# Working through substitutions on a three-helix minibinder for a pentatricopeptide repeat protein

The target is a pentatricopeptide repeat-containing protein from Pentapetalae, or possibly one domain of it. Proteins of this family are built from repeated pairs of helices and are best known for binding RNA in plant organelles.

Target sequence: MGYVERLWNEMSFKGIEPINSTYSTLIDVYSKGGMKQQALCWLGKMNKKEMEPDEVTMGIVVQLYKKVGEFQKANEFFKKWSFNGSLRYDGSQTSSAVGSDSHLSSYTYNTLIETYGKAGQVREASDTFELMLREGIVPTTVNFNTMIDICGNHGRLNQVASLMKKMEEIKCFPNTRTYNILISLHVKYDDIKMAADYFAKMKEASLEPDPVSYHTLLYAYSIRQMDSESEDFIHEMLQNTTIG

The starting design is a minibinder of 75 residues.

Starting design: DDDDDDDDDDDDEYREKYKKYIKRMAKILKRMLKIVSKSGSGSSSSAISLVSQFLRFYLRFRSNPDAFIRWLRRL

Folding the sequences together gives this model.
């Protein structure tokens, strides 16, 4: 930490202007070191200079705001720079920071979507996902899982169905985590039949259920006194079929 | 109506769900152990691992009802 401050003072003394990587490195180091107030101080300095963030800086700043619980500030920071076109690809434009990509990655979009979801801002999460699609960034299974979890936990089951249909359309295949989210969601909303249907679909896709999947569905059967289904399910999970 | 009363008293709702969990999951664990003890197959190590994970869930929630409530809220 003292080394970082000395480096900064030396650059300023020599008249060298900090760039995106300078701010993002300082913010990241202080944030990971647990010195959140110092990280916010450096973010404030970056903001006063109206410095256009690159993708790395955007991710670090949004993660810092997420760590300190300032979800609205994360939203405002993202909107200021992404909707004003600074992070959008515009061909040969040179306004981007040195070494930055003009498009955000699916990873950075996921961080933003998660941040909106934790703030309860489901519409903003959805808008960010749609922006990702409009920018030509192909969503990964992780992006879909994040959106399905957010929408489902806020009771938006029609949106969950639309996301699942979109996954199929673009040939983005559900994984075990996708099905675990869907199973847990439908248990939460007392749709045990649909939770069981998703478990069956996971097996049909040759995905191996994990202990969380089994525990969640057995809990649901137990609470609803579905003893026949529970017994069949226990036998299935413990007594594998004998064919090779 | 009874469902509305349960919704208006979250502590009672979670307490009732917890009681059902402890009672019914103990029955399920006993059933799992019977099935595994009768199996001498090569799948016994993976089946034993699953039963051990269920036992770990059960014991954690039995000793710590707040952990069960946190798990249930994250469903």
């Amino acid at each position: 930490m003292g080394y970082v401050e000395r480096l900064w003072n030396e650059m300023s003394f020599k008249g060298i202007e900090p760039i995106n990587s300078t701010y993002s490195t300082l913010i990241d180091v202080y944030s990971k070191g647990g010195m959140k107030q110092q990280a916010l101080c450096w973010l404030g300095k970056m903001n006063k200079k109206e410095m256009e963030p690159d993708e790395v800086t955007m991710g670090i700043v949004v993660q810092l705001y997420k760590k300190v619980g300032e979800f609205q500030k994360a939203n405002e920071f993202f909107k200021k720079w992404s909707f004003n076109g600074s992070l959008r690809y515009d061909g040969s434009q040179t306004s981007s920071a040195v070494g930055s990509d003009s498009h955000l990655s699916s990873y950075t979009y996921n961080t933003l979507i998660e941040t909106y979801g934790k703030a309860g801002q489901v519409r903003e999460a959805s808008d960010t996902f749609e922006l990702m699609l409009r920018e030509g960034i192909v969503p990964t299974t992780v992006n879909f899982n994040t959106m399905i979890d957010i929408c489902g936990n806020h009771g938006r089951l029609n949106q969950v169905a639309s996301l699942m249909k979109k996954m199929e359309e673009i040939k983005c295949f559900p994984n075990t985590r996708t099905y675990n989210i869907l199973i847990s969601l439908h248990v939460k909303y007392d749709d045990i039949k649909m939770a069981a249907d998703y478990f069956a679909k996971m097996k049909e896709a040759s995905l191996e259920p994990d202990p969380v999947s089994y525990h969640t569905l057995l809990y649901a059967y137990s609470i609803r006194q579905m003893d026949s289904e529970s017994e069949d399910f226990i036998h299935e999970m413990l007594q594998n079929t004998t064919i090779g | 109506d009874d469902d509305d009363d349960d919704d208006d008293d979250d502590d009672d709702e979670y307490r009732e769900k917890y009681k059902k969990y402890i009672k019914r999951m103990a029955k399920i664990l006993k059933r799992m152990l019977k099935i595994v003890s009768k199996s001498g197959s090569g799948s016994s190590s993976s089946a034993i691992s699953l039963v051990s994970q269920f036992l770990r869930f059960y014991l954690r929630f039995r000793s710590n009802p707040d952990a069960f409530i946190r798990w249930l809220r994250r469903l």

It sits on the target with three helices. In helix 1, K20, Y21, R24, I28, R31, M32 and I35 run along a stretch of the target that includes H215, L218, Y219, I223, E231 and L238. Y21 hydrogen-bonds to the target's H215, and R31 forms a salt bridge with its E231. Helix 2 brings L50, Q53, F54 and F57 to the target's P211, Y214, H215 and M237. Helix 3 sets F68, W71 and L72 by the target's Y219, and the chain ends with L75 next to S184.

Every structure and every outcome below is computed; none has been measured. In each trial, "the reference" is the best design so far. A substitution is carried forward only if its variant is predicted to beat the reference.

## Trial 1: I28->F

Imagine a version of this binder that differs from the reference, here the starting design, only by I28->F. How would its affinity for the target compare? I28 is in helix 1, where it touches the target's L218 and I234.

Prediction: Higher affinity than the reference, so F28 is carried forward. F28 keeps both contacts and adds the target's S222 and S230. Nearby, K17 now meets I223, M25 meets L218, and R24 forms a salt bridge with D227. A likely reason is that the larger aromatic ring covers more of this largely nonpolar patch than isoleucine does.

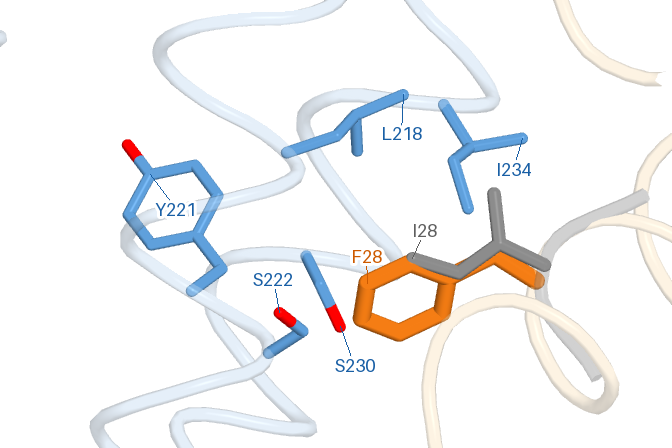
I28->F in close-up, with the old side chain in gray, the new one in orange and the target's L218, Y221, S222, S230 and I234 in blue. The close-ups each come from a single predicted structure, whose polar contacts are dashed; a bond that most other predictions lack is treated as absent in the text.

## Trial 2: F61->M

Does F61->M weaken the interaction between the binder and the target? F61 is in helix 2, at the edge of the interface, with only a slight contact to the target's H215.

Prediction: Yes, it weakens the interaction, and by a large margin. The reference keeps F61. The variant has no reliable predicted placement on the target, so no new contacts can be read for M61. The slight contact that F61 made doesn't explain so large a loss.

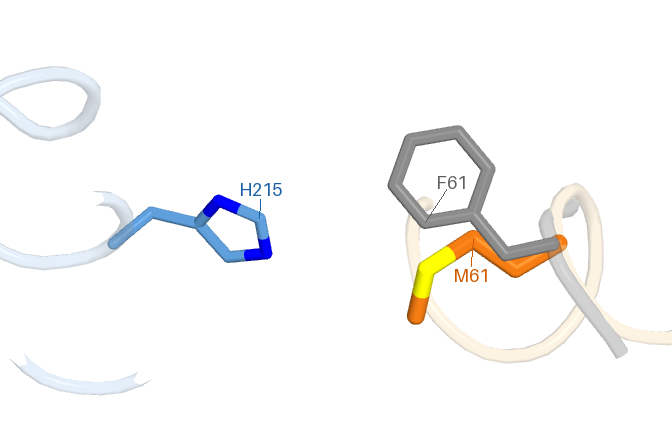
F61->M in close-up near the target's H215, with the variant laid onto the earlier design's pose.

## Trial 3: F57->L with W71->Q

Does the variant carrying both F57->L and W71->Q outperform the reference at binding? F57, in helix 2, rests on the target's H215. W71, in helix 3, touches H215 as well as Y219.

Prediction: No, it underperforms badly, and neither substitution is kept. Again the model can't place the variant with any certainty, so L57 and Q71 have no contacts to report. Both substitutions remove an aromatic ring beside H215, and glutamine is also polar, which may leave Y219 poorly covered. Because the two were tried together, the loss can't be assigned to either.

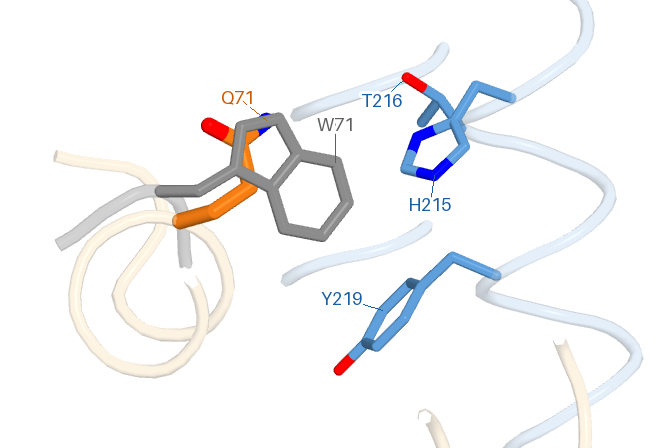
W71->Q in close-up with the target's H215, T216 and Y219, the variant laid onto the earlier design's pose.

## Trial 4: K17->N

What would you expect if K17->N were applied to the binder and then tested against the target? K17 is near the start of helix 1 and lies against the target's I223.

Prediction: Expect weaker binding; K17 stays. N17 still touches I223 and even gains a hydrogen bond to the target's Y219. Elsewhere, L50 picks up T241, while S44 loses its hydrogen bond to the backbone of that same residue. One possible reason is that asparagine is shorter and lacks lysine's long hydrocarbon stretch, so it covers I223 less well. The new hydrogen bond doesn't appear to make up for this.

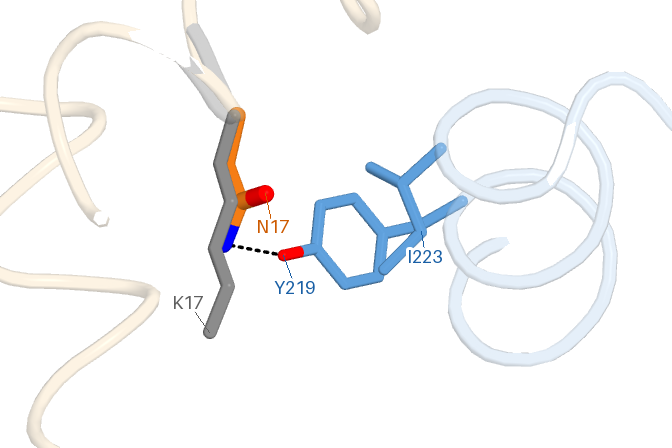
K17->N in close-up with the target's Y219 and I223.

## Trial 5: K20->L with F57->K

What happens to binding if we go with K20->L and F57->K together? K20, in helix 1, touches the target's I223. F57, in helix 2, rests on H215.

Prediction: It improves, and both substitutions join the reference. L20 stays on I223 and reaches the target's Q225, while K57 keeps the contact with H215. S44 loses its contacts with T241 and T242, so the gain comes despite a loss there. Leucine is a natural partner for nonpolar I223, which may help, but the pair was tried as one and the credit can't be divided.

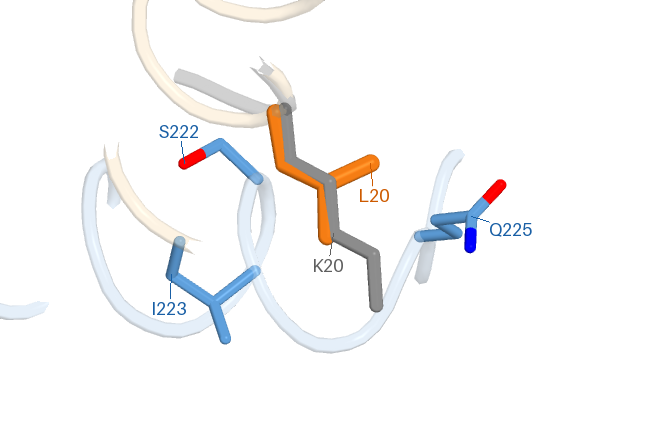
K20->L in close-up with the target's S222, I223 and Q225.

## Trial 6: L75->N

Imagine a version of this binder that differs from the reference only by L75->N. How would its affinity for the target compare? L75 is the last residue of the chain, in a loop after helix 3, and it touches the target's S184 and Y219.

Prediction: Much lower affinity than the reference, which keeps L75. The variant has no dependable predicted pose, so N75 can't be assigned any contacts. The likely reason is polarity: asparagine is a poor replacement for leucine's nonpolar side chain against the ring of Y219.

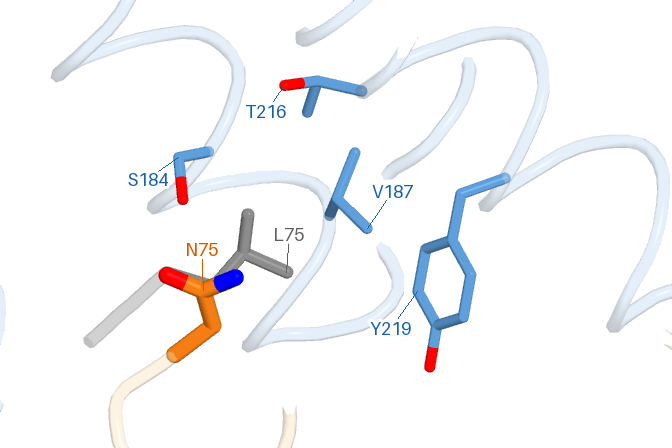
L75->N in close-up with the target's S184, V187, T216 and Y219.

## Trial 7: S46->P

Does S46->P weaken the interaction between the binder and the target? S46 is near the start of helix 2 and just grazes the target's I243.

Prediction: Yes, it weakens the interaction, and severely. S46 stays. P46 itself rests on the target's T241, and I35 gains I234. Farther away, though, L20 loses I223, M32 loses L238 and L75 loses S184. Proline restricts the backbone, which may disturb how the helices sit; the contacts at position 46 alone would not predict the loss.

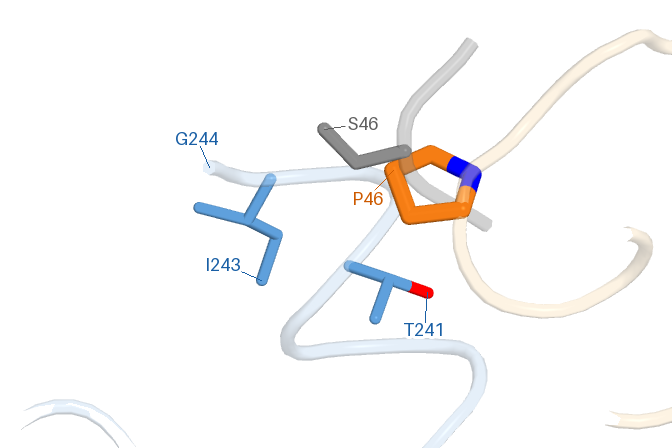
S46->P in close-up with the target's T241, I243 and G244.

## Trial 8: I35->F

Does the I35->F variant outperform the reference at binding? I35 is toward the end of helix 1, against the target's H235 and L238.

Prediction: No, it underperforms by a wide margin, and I35 remains. The variant's placement is too uncertain to show what F35 would touch. Phenylalanine is as nonpolar as isoleucine but bulkier, so a lack of room is a reasonable guess.

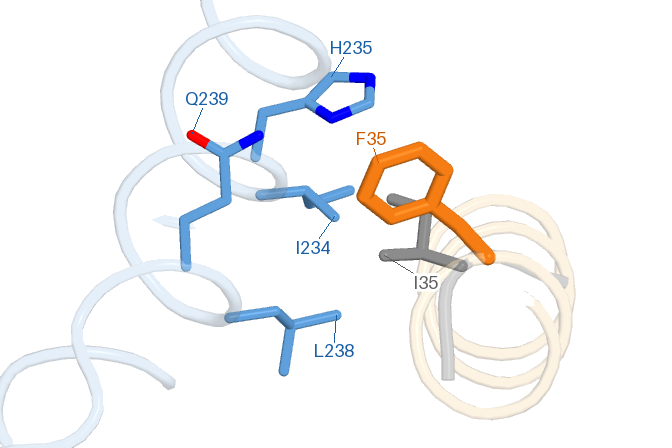
I35->F in close-up with the target's I234, H235, L238 and Q239, the variant laid onto the earlier design's pose.

## Trial 9: F28->W

What would you expect if F28->W were applied to the binder and then tested against the target? F28, the helix 1 residue introduced in trial 1, now touches the target's L218, Y221, S222, S230 and I234.

Prediction: Expect much weaker binding; F28 stays. No trustworthy pose emerges, so there are no contacts to list for W28. Tryptophan is aromatic too, but larger, and the likely reason is that this patch can't accommodate the extra bulk.

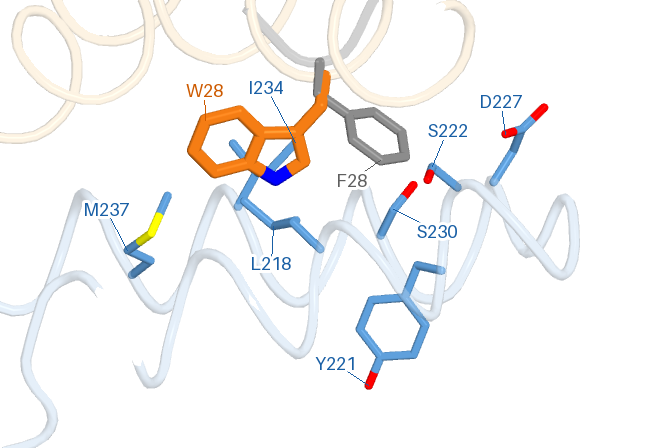
F28->W in close-up with the target's L218, Y221, S222, D227, S230, I234 and M237, the variant laid onto the earlier design's pose.

## Trial 10: R24->N

What happens to binding if we go with R24->N? R24, in helix 1, has many partners on the target: it touches S222 and Q225, hydrogen-bonds to Q225 and forms a salt bridge with D227.

Prediction: It improves, and N24 enters the reference. N24 gives up Q225 and D227. In exchange, its side chain hydrogen-bonds to the backbone of the target's S222 and rests on that residue, while M32 gains L218. Perhaps a short, neutral polar side chain suits this spot better than a long charged one, even at the cost of a salt bridge.

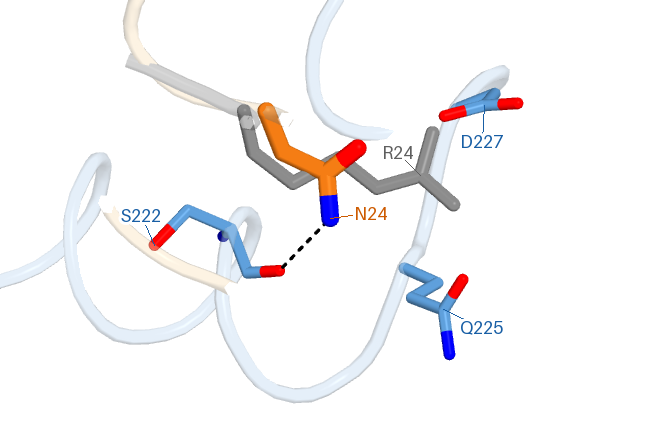
R24->N in close-up with the target's S222, Q225 and D227.

## Trial 11: W71->F

Imagine a version of this binder that differs from the reference only by W71->F. How would its affinity for the target compare? W71, in helix 3, lies against the target's H215 and Y219.

Prediction: Higher affinity than the reference, so F71 is carried forward. F71 touches the same two residues, so the contacts don't explain the gain. A smaller ring that remains aromatic and nonpolar may simply fit more easily here.

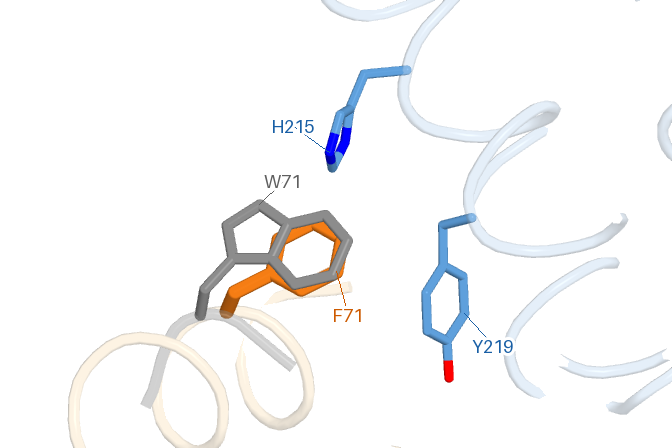
W71->F in close-up with the target's H215 and Y219.

## Trial 12: K27->L with F28->H

Does making K27->L and F28->H together weaken the interaction between the binder and the target? Both residues are in helix 1. K27 makes only a marginal contact with the target's D227, whereas F28 sits on L218, Y221, S222, S230 and I234.

Prediction: Yes, it weakens the interaction greatly, and neither is kept. The binder shifts on the target. L27 has no lasting contact, and H28 now meets Y219 and hydrogen-bonds to S222. R31 loses its contact and salt bridge with E231, and V36 loses L238. Histidine is more polar than phenylalanine and probably a poor match for L218 and I234, though the pairing leaves the share of each substitution open.

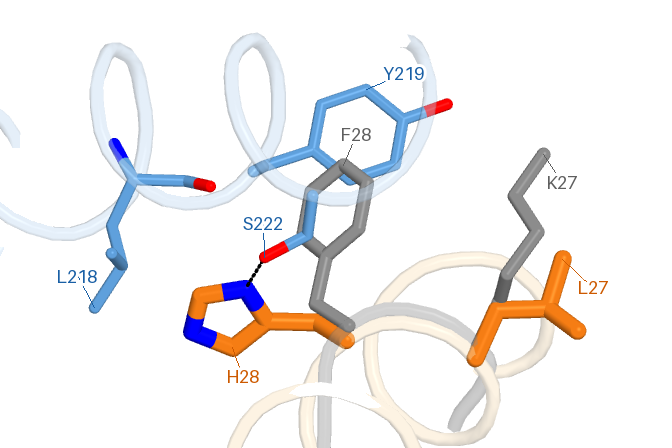
F28->H and K27->L in close-up with the target's L218, Y219 and S222, the old binder laid onto the new pose.

## Trial 13: D8->E with S46->K

Does the variant carrying both D8->E and S46->K outperform the reference at binding? D8, in the acidic stretch at the start of the chain, has no lasting contact with the target. S46, in helix 2, rests on T241.

Prediction: No, they perform alike, and the reference is unchanged. E8 also stays clear of the target, and K46 keeps only a faint contact with T241. D8->E preserves the negative charge, so little change would be expected from it; position 46 seems to tolerate a lysine, at least in this pairing.

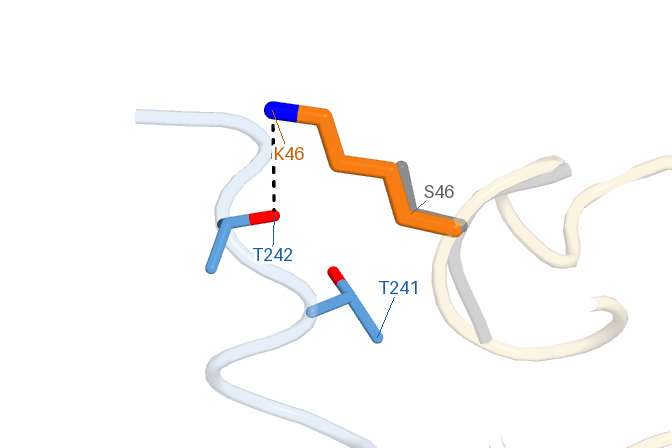
S46->K in close-up with the target's T241 and T242.

## Trial 14: I35->L

What would you expect if I35->L were applied to the binder and then tested against the target? In the current reference, I35 of helix 1 touches the target's L238.

Prediction: Expect roughly unchanged binding, so I35 stays. L35 keeps L238 and also touches H235. Leucine and isoleucine are equally greasy and alike in size, which probably explains why the exchange matters so little.

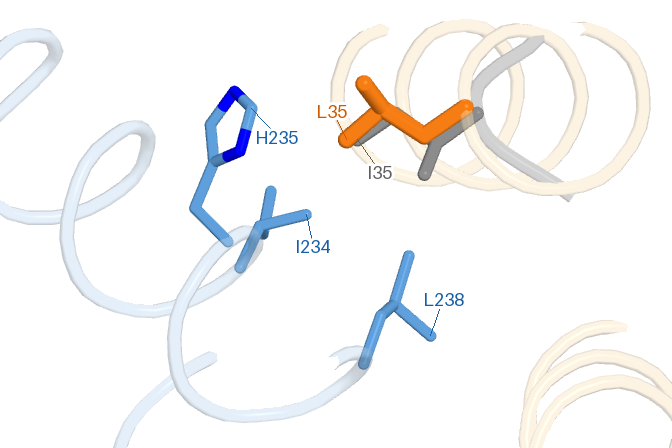
I35->L in close-up with the target's I234, H235 and L238.

## Trial 15: L75->Y

What happens to binding if we go with L75->Y? L75, at the chain's end, touches the target's S184 and Y219.

Prediction: Binding gets much weaker, and L75 is retained. Y75 still rests on S184, and its backbone hydrogen-bonds to the target's K188, but the contact with Y219 is gone. The larger, partly polar side chain probably can't take leucine's place beside Y219.

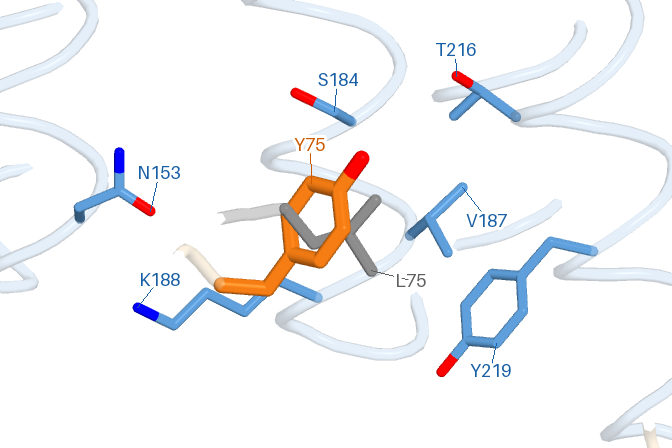
L75->Y in close-up with the target's N153, S184, V187, K188, T216 and Y219.

## The best design

The best design is the reference reached in trial 11. It carries K20->L, R24->N, I28->F, F57->K and W71->F, and is predicted to bind far better than the starting design, through an interface modelled with confidence.

Final design: DDDDDDDDDDDDEYREKYKLYIKNMAKFLKRMLKIVSKSGSGSSSSAISLVSQFLRKYLRFRSNPDAFIRFLRRL

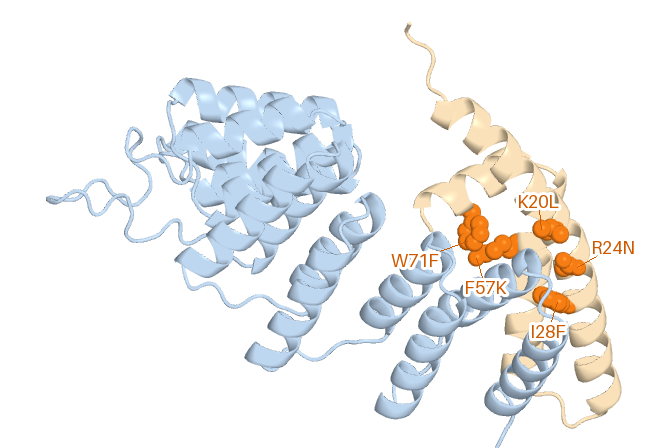
The whole final complex, with the target in pale blue, the binder in pale orange and the side chains that differ from the start as orange spheres.

## What this target wants from a binder

The predictions favor a nonpolar helix 1 laid along the target's L218, I223, I234 and L238. Position 28 is its most exacting point: phenylalanine is favored over isoleucine and tryptophan, and histidine fared badly in a pair. Position 35 accepts isoleucine or lecine but not the bulkier phenylalanine. Leucine at 20 suits I223, though its benefit was seen only alongside F57->K. At the edge of this strip, lysine is favored over asparagine at 17, while at 24 a short asparagine that reaches the backbone of S222 is favored over arginine.

Around the target's H215 and Y219, the predictions favor phenylalanine over tryptophan at 71 and leucine at 75, where both asparagine and tyrosine cost a great deal. Lysine at 57 is compatible with a better design, but its own effect is unknown. Phenylalanine at 61 is worth keeping, even though its contact doesn't show why.

What to avoid is extra bulk at 28 and 35, lost nonpolar cover at 75, and proline at 46, where lysine appears harmless. A new hydrogen bond is no guarantee of a gain, as K17->N shows, and a lost salt bridge is no guarantee of harm, as R24->N shows.